Designing a nanobody against a Gordonia TY-Chap domain protein

The target is a TY-Chap N-terminal domain-containing protein from Gordonia, possibly just one domain of it.

Target sequence: MTTEAYDDDFDGYDDQIAESWREFTADLAARLGDLRFGSFEFIDLAHPVGNREQLLIAFRANRAGRVRATVPKRALVGTRQPDWSQTQRTFEALDWRYLSRKDEYIREFGRRQLYQAAVQSITLLRGQWGVTHPSFLTLTDPISTVHPFSLTG

Starting nanobody: QVQLQESGGGLVQAGGSLKLSCTASGLTSRVFSLGWFRQIARKKREFVASISLIGGSTNYLDSVKGRFIISRDDAKNTLYLQMNSLKPEDTAVYYCAASDGLGAIRSESQVDYWGQGTQVTVSS

The site includes the target's strand residues F40, F42, R60 and E104, a positively charged loop bearing R101 and K102, and F149 in a helix. Numbering is sequential along each chain, not by an antibody scheme. All structures here are modelled, and every effect on binding comes from calculation rather than experiment. Each variant is compared with the parent sequence, the best design so far.

1. What do V31I in CDR1 and A104P in CDR3 do? Together they are predicted to strengthen binding, and both are kept. V31 only grazes the target's F149, whereas I31 makes a backbone hydrogen bond to target H147. P104 brushes target R74, where alanine had no steady contact, and binder Q110 gains a hydrogen bond to the backbone of target R101. The added bonds may explain the gain.

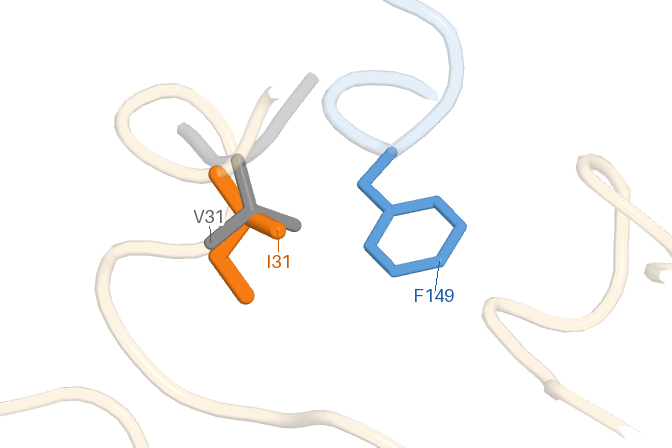
V31I beside target F149, with the old side chain gray, the new one orange and the target blue. In every panel, a dashed line is a polar contact in that particular model; the description keeps to bonds found in a majority of the models.

2. How do S109I and V111P in CDR3 fare? They are predicted to be very harmful. In the parent sequence, S109 makes a backbone hydrogen bond to target R101, which V111 also lightly touches. The variant cannot be placed reliably on the target. Proline restricts the backbone and isoleucine adds bulk, so either might distort this stretch of loop.

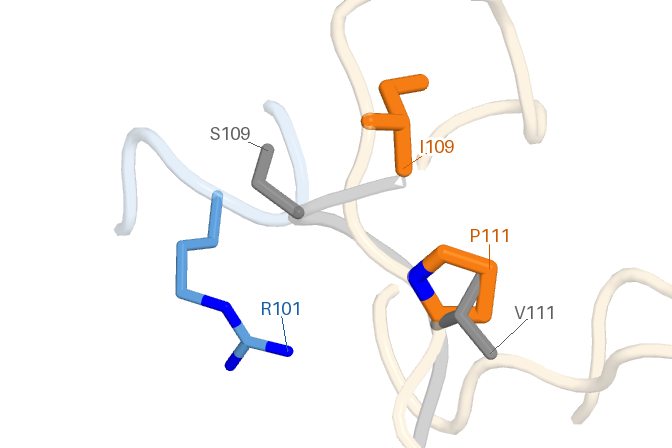
S109I and V111P laid onto the parent's pose, near target R101.

3. What follows from T28R and S29N in CDR1? The variant is predicted to bind worse. T28 rests against target F149 and hydrogen-bonds to its backbone, while the longer arginine only skims target L151 and G153. N29 still meets target G38 but lacks serine's backbone hydrogen bond to target H147, and binder F32 loses its packing there too. The shorter residues seem to fit more closely.

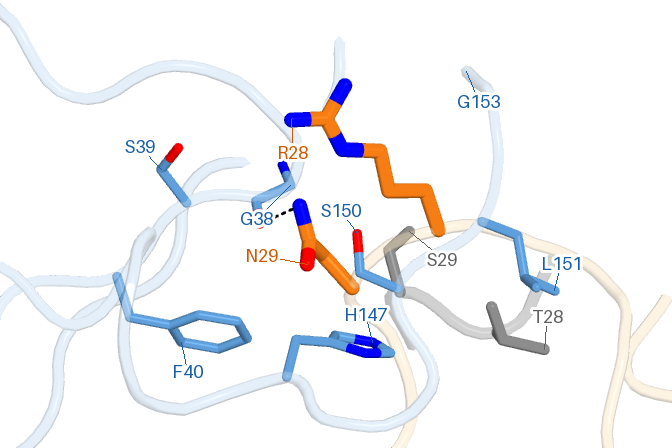
T28R and S29N, with the old binder laid onto the new pose, near target G38, H147, L151 and G153.

4. What about I54V in CDR2 with G101V and G103L in CDR3? This variant is predicted to bind far better and becomes the parent sequence. Both glycines hardly reached the target. Now V101 lies against target K102 and E104, and L103 against E53, P72 and R74, while V54 preserves the contact with target F42. Binder R106 also settles against target R74. Covering proline and the carbon stems of charged side chains plausibly helps, though no replacement is tested alone.

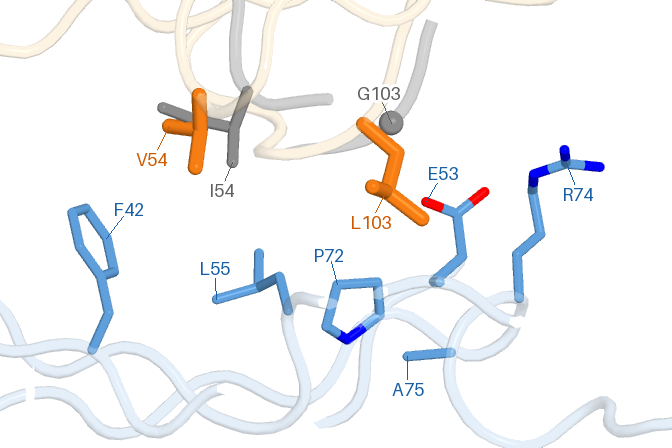
G103L and I54V with target F42, E53, P72 and R74.

5. How does CDR3 respond to D100F, L102F and R106K? The set is predicted to weaken binding greatly, and no dependable pose emerges. The parent's D100 forms salt bridges with target R60 and K102, which phenylalanine cannot do. Its L102 nestles among target L55, A58, T70 and P72, where a ring may be too large. R106K keeps a positive charge at a position close to target R74. The separate effects are unknown.

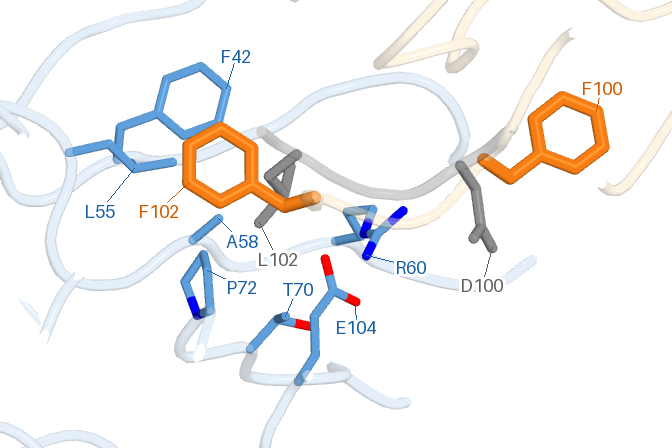
L102F and D100F laid onto the parent's pose, among target L55, A58, R60, T70 and P72.

6. What happens with S99A, L102I and R106S in CDR3? They are predicted to be harmless but bring no clear gain, so the parent sequence stays. I102 occupies much the same patch as leucine, touching target F40, L55, A58 and T70 and retaining the backbone hydrogen bond to E104. A99 loses a faint contact with target K102, and S106 only brushes target R74. Small gains elsewhere may offset a lost salt bridge between binder D100 and target K102.

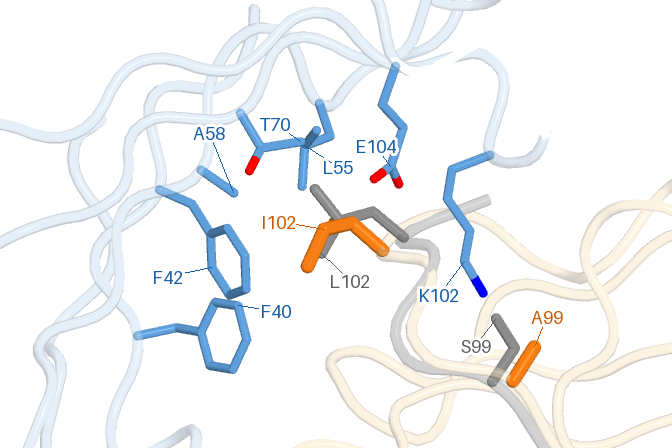
L102I and S99A with target F40, L55, A58, T70, K102 and E104.

7. What is the effect of L103G and Q110F in CDR3? The variant is predicted to bind far worse, with no trustworthy placement. Glycine removes the side chain that covered target E53, P72 and R74. Phenylalanine replaces a glutamine that lay against target K102 and hydrogen-bonded to its backbone. Either loss could unsettle the loop.

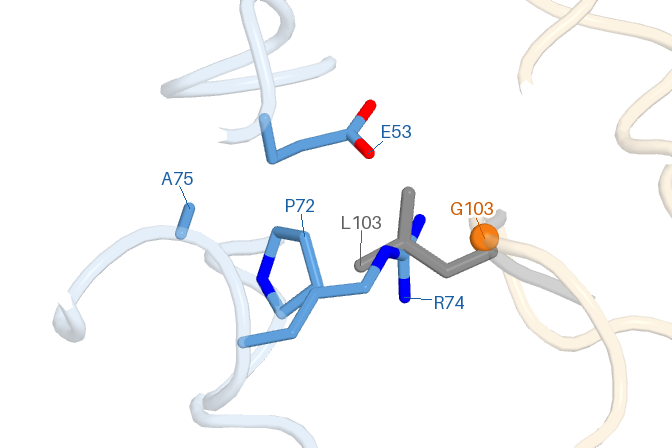
L103G near target E53, P72, R74 and A75.

8. Where do S29F in CDR1 and V101I in CDR3 lead? They are predicted to be strongly harmful. S29 grazed target L151, and F29 finds no steady partner. I101 keeps valine's packing against target K102 but not E104. The nanobody shifts, losing contacts from its A24 and L34 to target F149 and from its F32 to target F40. Added bulk at either position may cause the movement.

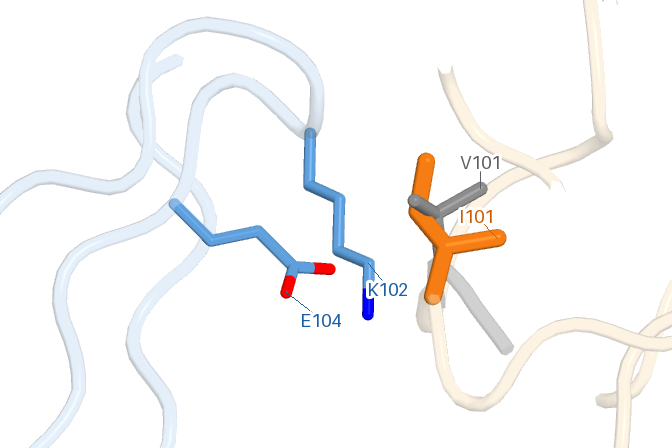
V101I beside target K102 and E104.

9. What do R30D and F32L do in CDR1? They are predicted to be helpful and are carried forward. R30 scarcely touched target R60, whereas D30 makes a backbone hydrogen bond to it and may also relieve repulsion between positive charges. L32 gives up phenylalanine's packing against target R60 but stays on F40. Binder L27, S29 and N77 gain contacts with target F149, G38 and S150, respectively.

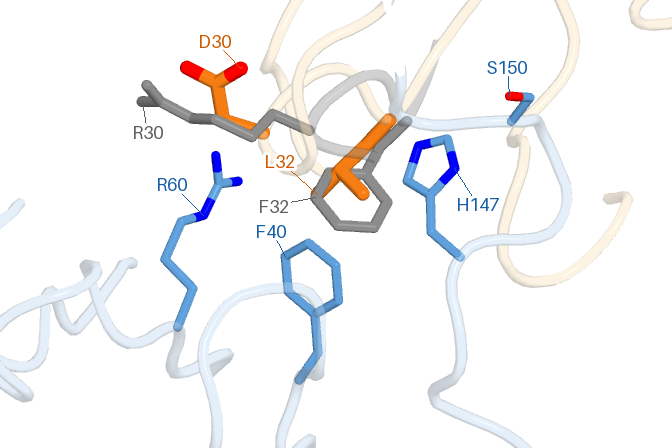
F32L and R30D with target F40, R60, H147 and S150.

10. What if the same positions take D30E and L32E? This is predicted to weaken binding. E30 loses aspartate's backbone hydrogen bond to target R60. E32 still touches target F40 and adds a salt bridge to R60 and a hydrogen bond to H147, but binder L27, S29 and I31 each lose a contact. Those losses, and perhaps the cost of partly burying a charge, appear to outweigh the new bonds.

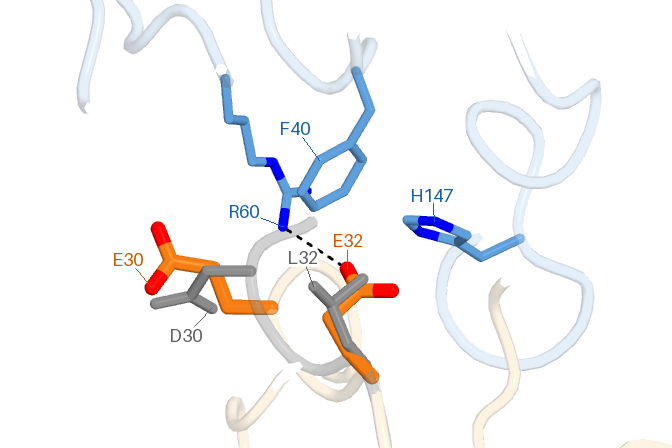
L32E and D30E beside target F40, R60 and H147.

11. How do L53S in CDR2 and L102Y and S109A in CDR3 fare? The variant is predicted to bind much worse, and its pose is uncertain. Serine removes a leucine that lay against target P148 and F149. Tyrosine brings a large ring to the patch around target A58 and T70, and alanine replaces a serine hydrogen-bonded to target R101. Any of these could contribute.

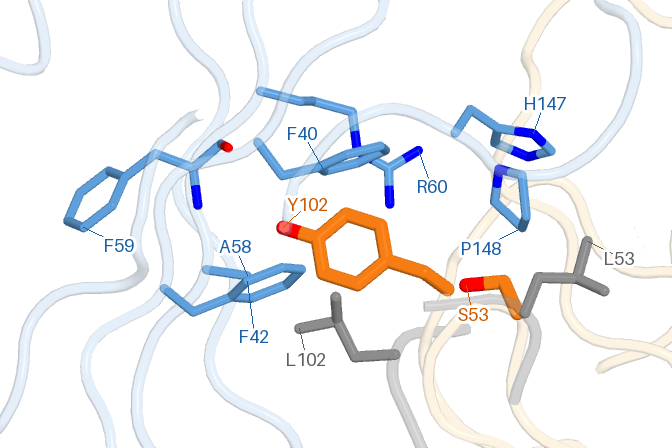
L102Y and L53S laid onto the parent's pose, near target F40, F42, A58, R60 and P148.

12. What comes of L32Y in CDR1 with V101R in CDR3? The pair is predicted to weaken binding sharply. Y32 keeps leucine's contact with target F40, reaches V146 and P148, and hydrogen-bonds to R60. However, the new arginine packs only against target K102, a like charge, where valine also covered E104. The pose moves and binder I31 loses its bond to target H147, suggesting that the larger residues disturb the overall fit.

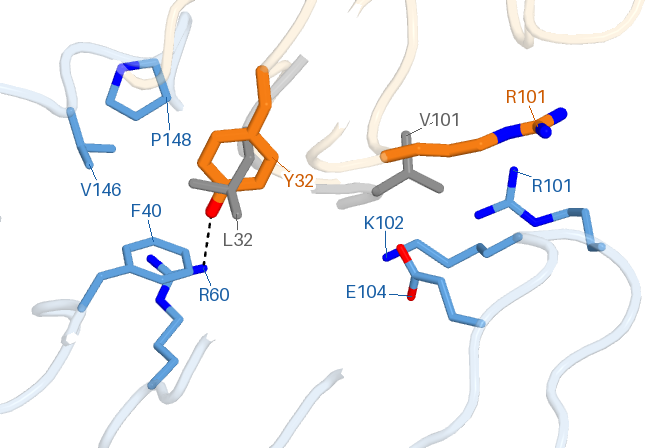
L32Y and V101R with target F40, R60, K102, E104, V146 and P148.

13. How does CDR1 take D30R and I31S? They are predicted to be very harmful. The backbone hydrogen bonds from D30 to target R60 and from I31 to target H147 give way to glancing contacts. Binder L32 and L53 also lose their packing against target F40 and F149, respectively. The restored positive charge, the smaller side chain at 31, or both may loosen the loop.

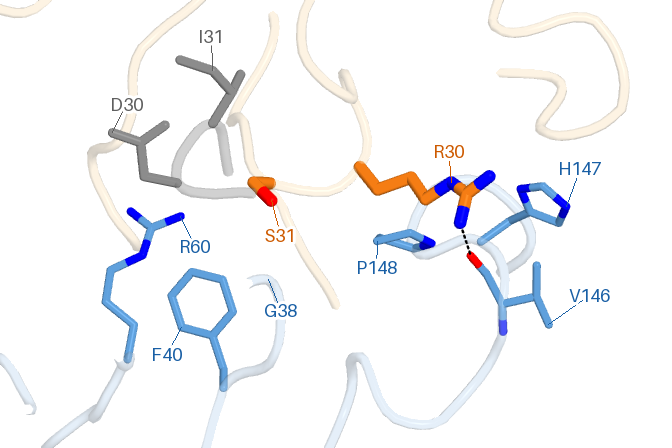
D30R and I31S, with the old binder laid onto the new pose, near target F40, R60 and H147.

14. What do G55R in CDR2 and D112V in CDR3 do? They are predicted to strengthen binding, and both enter the parent sequence. Where glycine had no stable contact, R55 lies along target F42 and L55 and forms a salt bridge with D44, using both its carbon stem and its charged tip. V112 gives up aspartate's salt bridges to target R101 and K102, while binder D100 switches its bridge from K102 to R101. The arginine's contacts may more than repay that loss, but neither replacement is tested separately.

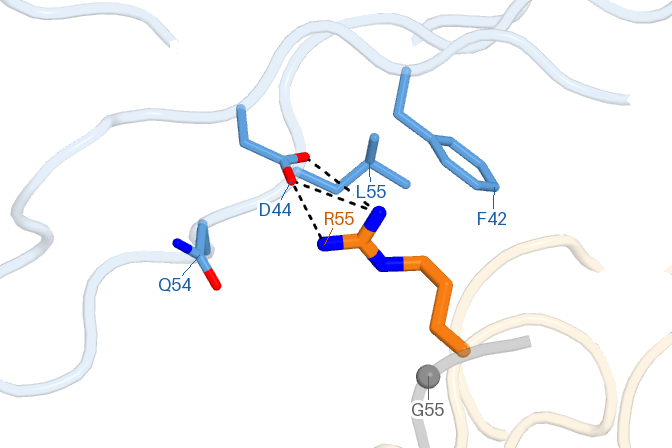
G55R among target F42, D44, Q54 and L55.

15. What about R106S and V111H in CDR3? The variant is predicted to bind worse. R106 packs against target R74 despite their like charges, and serine loses that contact. H111 only brushes target R101, where valine had no steady contact. Binder L53 and R55 also lose packing against target F149 and L55, respectively. Since R106S was part of a harmless set in variant 6, it cannot simply take the blame.

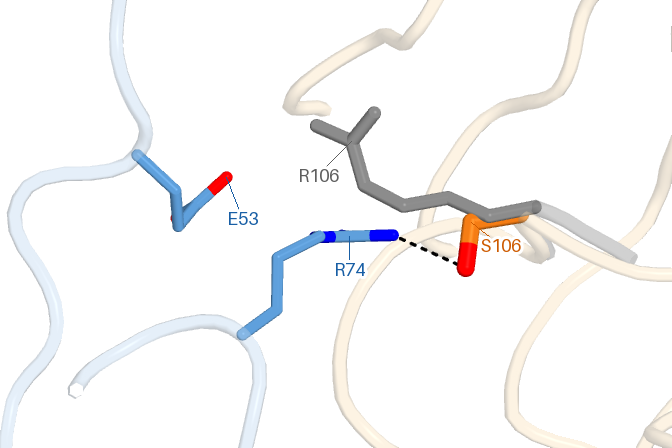
R106S near target E53 and R74.

The best design overall is variant 14, which is predicted to bind far better than the start and has a confidently modelled interface. It carries R30D, V31I, F32L, I54V, G55R, G101V, G103L, A104P and D112V.

Final nanobody: QVQLQESGGGLVQAGGSLKLSCTASGLTSDILSLGWFRQIARKKREFVASISLVRGSTNYLDSVKGRFIISRDDAKNTLYLQMNSLKPEDTAVYYCAASDVLLPIRSESQVVYWGQGTQVTVSS

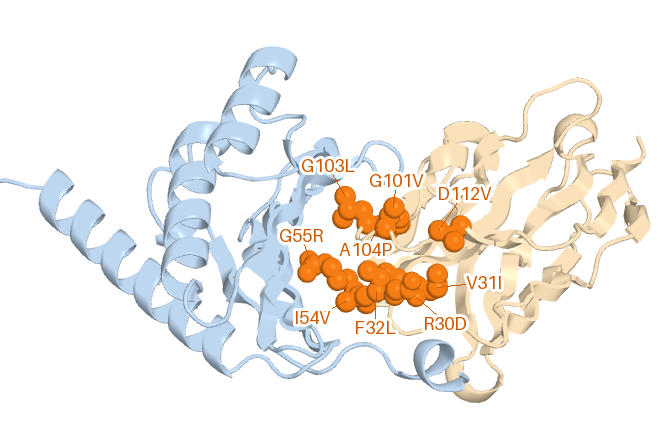
The final complex, with the target pale blue, the binder pale orange and side chains that differ from the start as orange spheres.

What does this target want from a binder? The predictions favor moderate aliphatic side chains in CDR3: valine at 101 against target K102, leucine or isoleucine at 102 against L55, A58 and T70, and leucine at 103 over P72 and R74. They also favor nonpolar cover for the target's aromatic rings, with binder L32 and V54 on the F40 and F42 patch and binder L27, L34 and L53 around F149. Around this core they prefer aspartate at 30, isoleucine at 31, arginine at 55 toward target D44, and polar D100, S109 and Q110 facing the target's R101 and K102 loop.

The predictions disfavor variants with aromatic rings at 100, 102 or 110, anything larger than valine at 101, glycine at 103, bulkier residues at 28 and 29, glutamate or tyrosine at 32, or serine at 31 or 53. Because the replacements come in groups, each single-position preference remains an inference.